# Editing a minibinder against nitrous oxide reductase

The target is nitrous oxide reductase from Bacteroidota: MKKLKTLKQLFIFSVAAFLLSCQAEPEKINFGEDHCDFCKMSIVDPKFGAELVSDKGRVFKFDAVECMIPFMNENKETNFEYVLVIAFDQPEELVAVDQLTFAHSESYKSPMGANIAAFRDKDKVVDNAHLMDWDKLKQKRMQKH

The starting minibinder is: WLKRQMYLYGSPKEFAVMLLARIEREYEEAKNDPKNFKKRKKILKDMLKNMEEMYEEMKELEKKGLLSEEEKEGIDVFEEAIKEARKLLQ

Predicted starting complex, target first:
Amino acid sequence: MKKLKTLKQLFIFSVAAFLLSCQAEPEKINFGEDHCDFCKMSIVDPKFGAELVSDKGRVFKFDAVECMIPFMNENKETNFEYVLVIAFDQPEELVAVDQLTFAHSESYKSPMGANIAAFRDKDKVVDNAHLMDWDKLKQKRMQKH
Amino acid sequence: WLKRQMYLYGSPKEFAVMLLARIEREYEEAKNDPKNFKKRKKILKDMLKNMEEMYEEMKELEKKGLLSEEEKEGIDVFEEAIKEARKLLQ
Repeated sequence: MKKLKTLKQLFIFSVAAFLLSCQAEPEKINFGEDHCDFCKMSIVDPKFGAELVSDKGRVFKFDAVECMIPFMNENKETNFEYVLVIAFDQPEELVAVDQLTFAHSESYKSPMGANIAAFRDKDKVVDNAHLMDWDKLKQKRMQKH
Repeated sequence: WLKRQMYLYGSPKEFAVMLLARIEREYEEAKNDPKNFKKRKKILKDMLKNMEEMYEEMKELEKKGLLSEEEKEGIDVFEEAIKEARKLLQ
């Protein structure tokens, strides 16, 4: 009786540990070491970067939002629990896209040439930039192939 | 997969041109950061190695007759981009 209860508890803990290993959590981007999951280049600029975390706990890292968006378009069946972008005005910090303002300007030399930077504080954006929220940026950048 | 990602970006030619432009821009930035120049140059050489691997994969597909005319033109652009990046980073 006591040994049977202990074996059941061990099995339950093993199953629970397995389920916890599938929990989705964001990861920090290791600049200079991590590679973009779209263009395969090193992620090096701490003012740019992006990350997706699926509901199955898979983490995808990108050197810029212009690489993340076409990746999402190719993976429309995937449910992404976190959609995060590095804030240009708070380098290295991944921020949820609904808390960001996106600015297009030739003054922002993004890694793959879209020249879009993300801001926590839109008052820090250069005067000649075109401002967008995430939904508008995604619609503009989504391409169907 | 490689062909799909190049087309999602625009075209094989545009992808190759952008990779070279990125390396050129980041090399100029590295020159203006002398404390980290050696480390940043090493990272750029890693990017060049990845470009070279993409080129070799395209060459293998060409040998098998599996490339469109646009993709074959992309091979030439990739080769030129790699030559320019090698010259820059040597």

All structures and binding effects described here are computed, not measured.

## M18F and I43S

What happens when the starting binder, the first incumbent, takes M18F and I43S?

It is predicted to bind worse. In the incumbent, M18 on helix 2 touches target M112 and G113, while I43 on helix 3 meets target G32. The variant cannot be placed reliably; crowding by phenylalanine or lost packing with serine could be responsible.

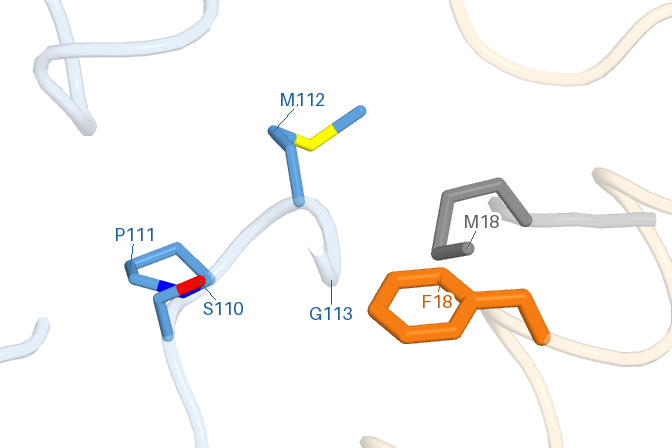
M18F is shown near target M112 and G113, with the old side chain gray, the new one orange and target residues blue. Here and below, any dashes link polar atoms that lie close in one sampled model; the text goes by what most predictions agree on, which may be fewer bonds.

## R22Q

How does glutamine compare with arginine at binder position 22?

Predicted affinity is far lower. On helix 2, R22 forms a salt bridge with target D63, hydrogen-bonds to the S42 backbone and rests against P111. No dependable pose emerges, but shorter, neutral glutamine probably cannot sustain this network.

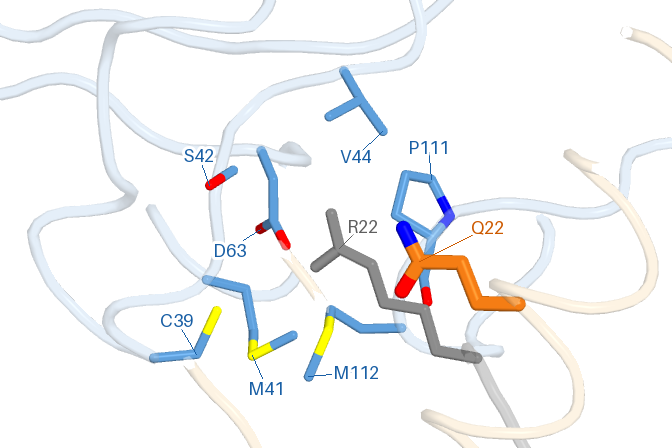
R22Q is shown with target S42, D63 and P111.

## R4I and N50M

What follows from combining R4I and N50M?

The pair is predicted to destabilize the complex greatly. R4 on helix 1 forms a salt bridge with target E74, and N50 on helix 3 hydrogen-bonds to the target's K40 backbone. Nonpolar side chains can do neither, though the new pose is uncertain and neither edit is isolated.

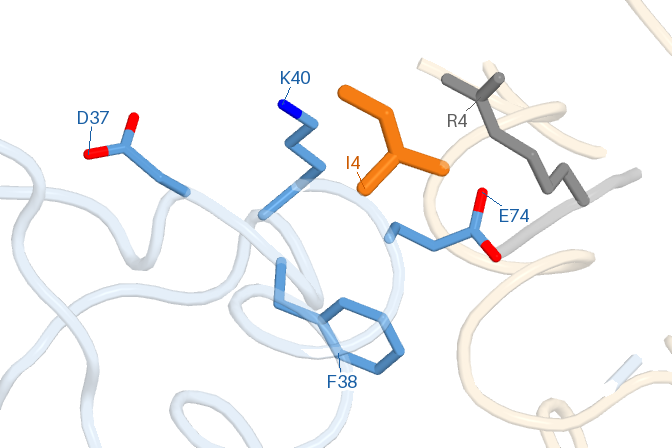
R4I is overlaid on the incumbent's pose near target F38 and E74.

## R25D

What does reversing the charge at binder position 25 do?

The predicted effect is negative. R25 on helix 2 lies against target K109 and hydrogen-bonds to the backbone of S110 and P111. Aspartate's placement is unresolved, but its inability to donate those bonds is a plausible cause.

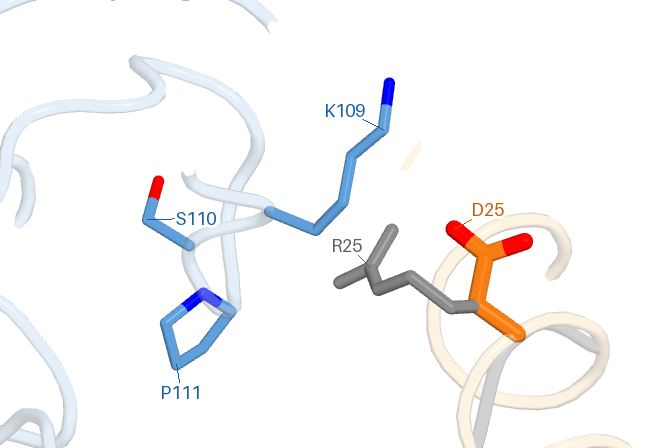
R25D is overlaid on the incumbent's pose beside target K109, S110 and P111.

## L8E and E26D

How does a design with L8E and E26D fare?

Predicted affinity is about unchanged. On helix 1, E8 keeps leucine's contact with target F38 and adds P70, while binder position 26 still only grazes target V44. Binder Q5 gains a hydrogen bond to the target's F38 backbone as binder Y9 loses its bond to target M112, perhaps an even trade. The incumbent stays.

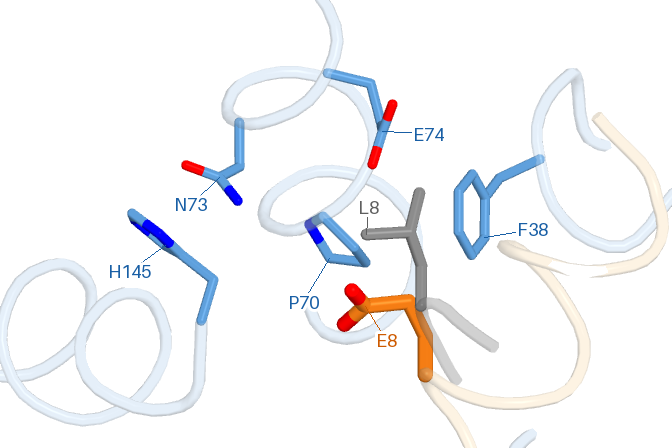
L8E appears with target F38, P70 and E74.

## L8R and A21E

What about pairing L8R with A21E?

This design scores below the incumbent. R8 still touches target F38 and adds a hydrogen bond to the E66 backbone; binder position 21 makes no lasting contact either way. Binder E26 now sits near target D45, so repulsion may contribute, but neither edit can be singled out.

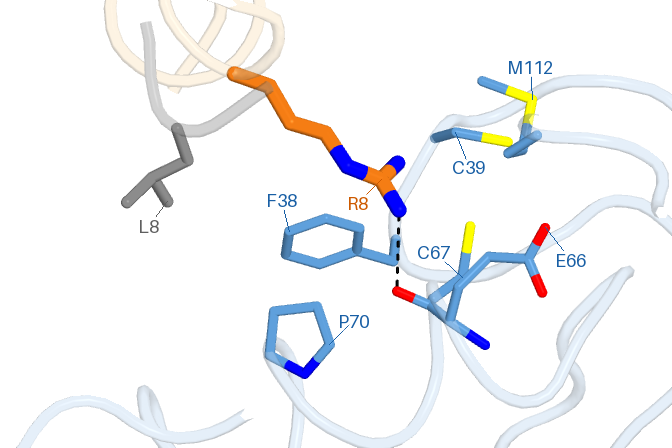
L8R appears near target F38 and E66, with the old binder overlaid on the new pose.

## Y9F

What happens when binder Y9, on helix 1, becomes phenylalanine?

The predicted effect is roughly neutral, and the edit is not kept. The hydrogen bond to the target's M112 backbone disappears, but the ring still touches M112 and also meets target F38. The ring apparently matters more than the hydroxyl.

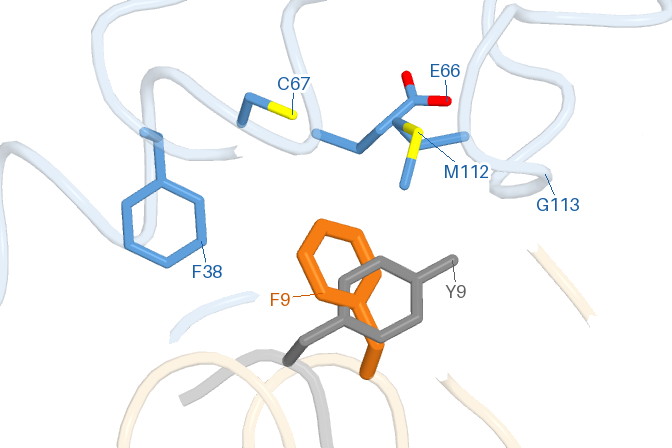
Y9F is shown among target F38, C67 and M112.

## W1N and M18L

How do W1N and M18L together affect the complex?

They are predicted to stabilize it, and this design becomes the incumbent. Binder position 1, in a loop, has no persistent target contact before or after. L18 keeps target M112 but gives up G113.

Elsewhere, binder Q5 gains a hydrogen bond to the target's F38 backbone, and binder R22 reaches target M112. Binder Y9 meets target C67 while losing its M112 hydrogen bond. Leucine may let the interface settle differently, though its contribution cannot be separated from that of W1N.

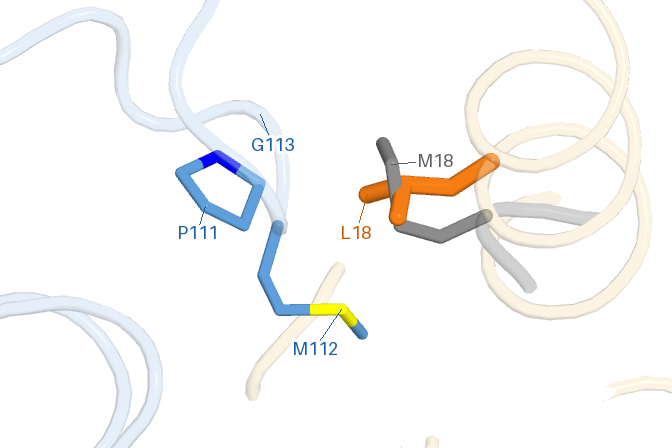
M18L appears beside target P111, M112 and G113.

## L18P

What does proline do at binder position 18?

The design is predicted to bind far worse. P18 still touches target M112, but helix 1 loses the packing of R4 against target E74 and of L8 against target H145, along with Q5's hydrogen bond. Proline lacks a backbone NH and may distort helix 2, shifting its neighbour.

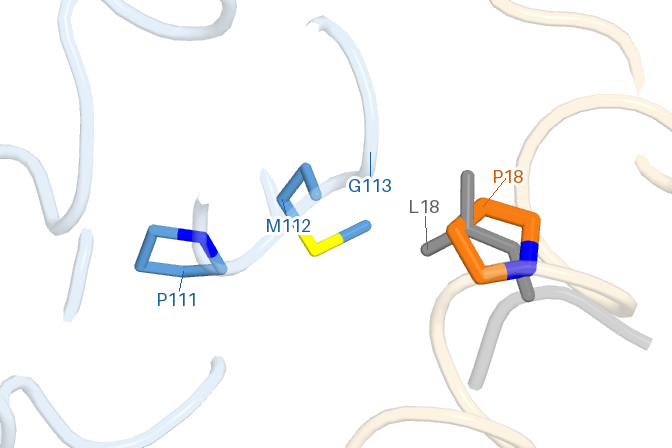
L18P is shown with target P111, M112 and G113.

## R22H

How does histidine fare at binder position 22?

It scores far below the incumbent, and no trustworthy pose results. Histidine is shorter than arginine and mostly uncharged, so it probably cannot link target D63 and S42 while lying against P111 and M112.

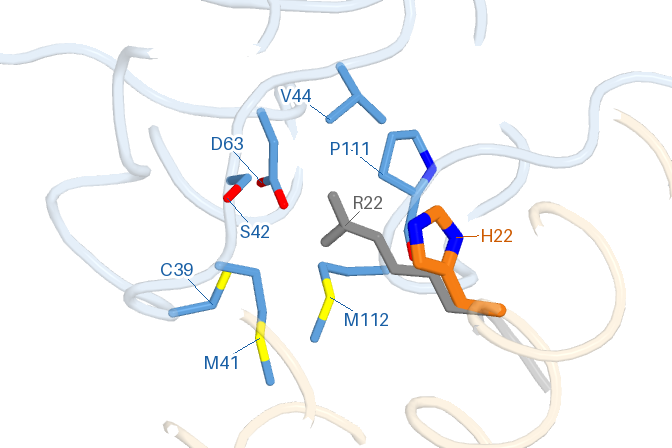
R22H is overlaid on the incumbent's pose near target S42, D63 and P111.

## R4K

What happens when lysine replaces binder R4?

Predicted affinity is about the same, so R4 stays. Lysine preserves the salt bridge to target E74, although packing against E74 is lost, as is binder L8's contact with target H145. Positive charge seems to be the useful feature here.

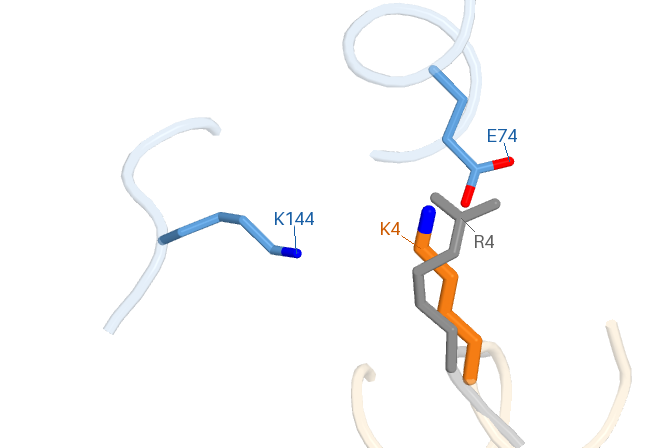
R4K appears with target E74 and K144.

## Y9E and R22I

What is the effect of Y9E together with R22I?

The predicted effect is strongly negative, and the binder's position becomes uncertain. Glutamate puts a charge where Y9 met target F38, C67 and M112, a largely nonpolar patch. Isoleucine cannot reproduce R22's bonds to target D63 and S42. Either edit could contribute.

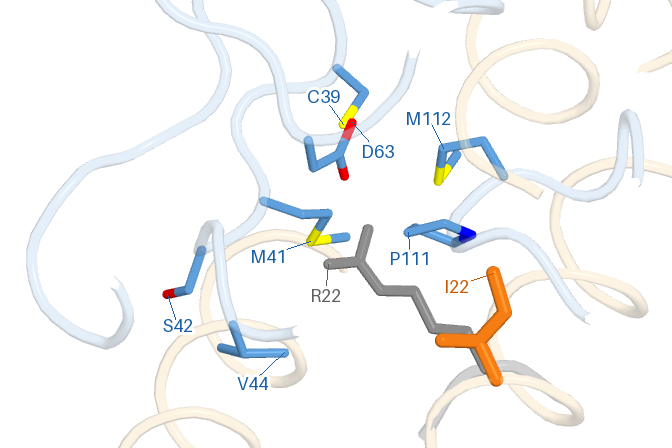
R22I is overlaid on the incumbent's pose beside target S42, D63 and M112.

## R22F

How does phenylalanine compare with binder R22?

Predicted affinity is much lower, with no reliable model of the complex. An aromatic ring might cover target P111 and M112 as arginine does, but offers nothing polar to D63 or S42, which likely explains the drop.

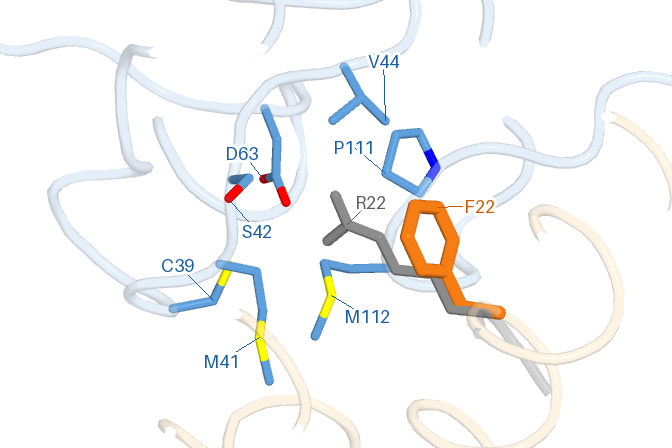
R22F is overlaid on the incumbent's pose near target D63, P111 and M112.

## R22E and R25Q

What follows when helix 2 takes R22E and R25Q?

These edits are predicted to destabilize the complex severely. The new contacts are unresolved, but glutamate could repel target D63, formerly a salt-bridge partner. Glutamine may also fall short of target K109 and the S110 backbone, which binder R25 reaches.

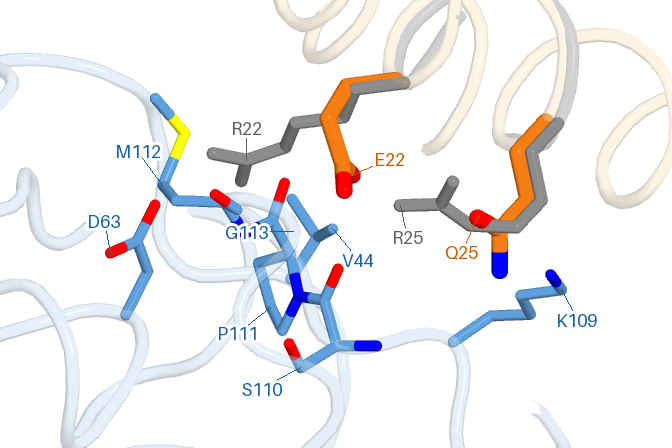
R22E and R25Q are overlaid on the incumbent's pose with target D63, K109 and S110.

## R22M

What does methionine do at binder position 22?

The design is predicted to bind much worse and cannot be positioned with confidence. Methionine is long and flexible but lacks the charged group with which arginine engages target D63 and S42. Packing alone appears insufficient.

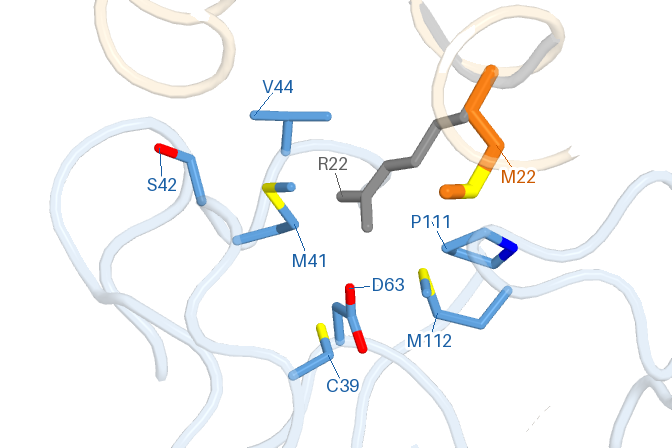
R22M is overlaid on the incumbent's pose among target S42, D63 and P111.

## Q5M

How does methionine fare in place of binder Q5, on helix 1?

Predicted affinity is higher, and Q5M joins the incumbent. Glutamine touches target F38 and hydrogen-bonds to its backbone; methionine gives up that bond but lies against both F38 and C39. Broader nonpolar contact seems to outweigh the lost bond, even though binder R22 also loses touch with target M112.

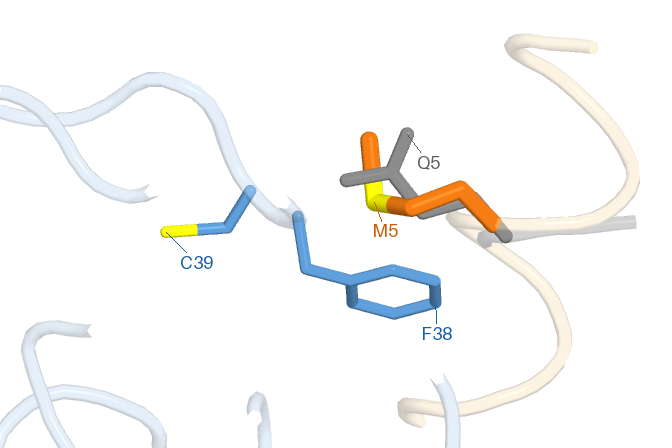
Q5M is shown beside target F38 and C39.

## L8H

What happens when histidine replaces binder L8?

The design scores above the incumbent and takes its place. H8 retains contact with target F38, adds P70 and hydrogen-bonds to E74. Glutamate also reaches P70, in a paired edit with no net gain, so the advantage may come from histidine's ring and its bond to E74.

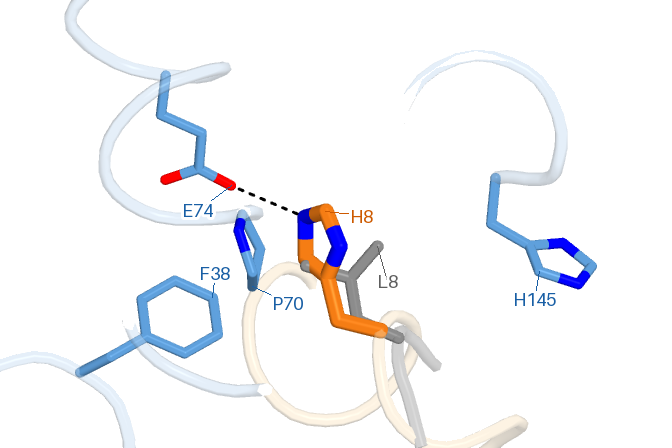
L8H appears with target F38, P70 and E74.

## What the predictions favor

The best design carries W1N, Q5M, L8H and M18L, and is predicted to bind far better than the start, with a confidently modelled interface.

Its sequence is: NLKRMMYHYGSPKEFAVLLLARIEREYEEAKNDPKNFKKRKKILKDMLKNMEEMYEEMKELEKKGLLSEEEKEGIDVFEEAIKEARKLLQ

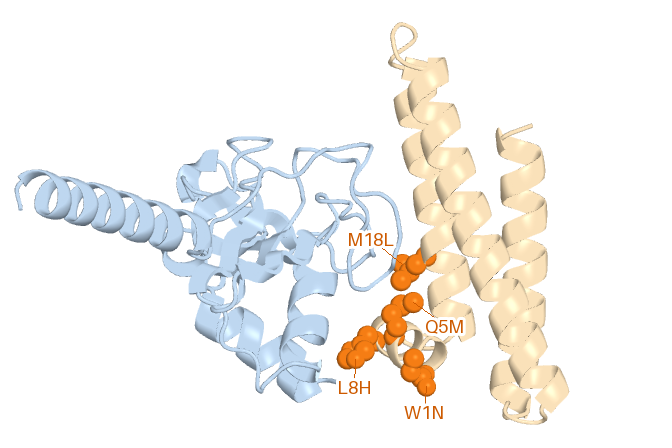
The whole final complex shows the target in pale blue, the binder in pale orange and side chains that differ from the start as orange spheres.

Above all, the predictions favor arginine at binder position 22, joining target D63, S42 and P111. Every design that replaces it has far lower predicted affinity. They also favor binder R25 beside the target's S110 backbone and, less certainly, a positive charge at position 4 facing target E74.

Around these polar anchors, the target's F38, C39, M41 and M112 suit hydrophobic partners: binder M5, an aromatic ring at 9, F15, L18 and L19. Histidine at binder position 8 combines packing with a hydrogen bond. Helix 3 adds polar contacts through D46 and N50 and nonpolar ones through I43, M47 and M54, though these, like F15 and L19, are not tested individually.

The predictions argue against replacing binder R22, putting proline at 18 or aspartate at 25, and, more tentatively, bringing acidic side chains close to target D45.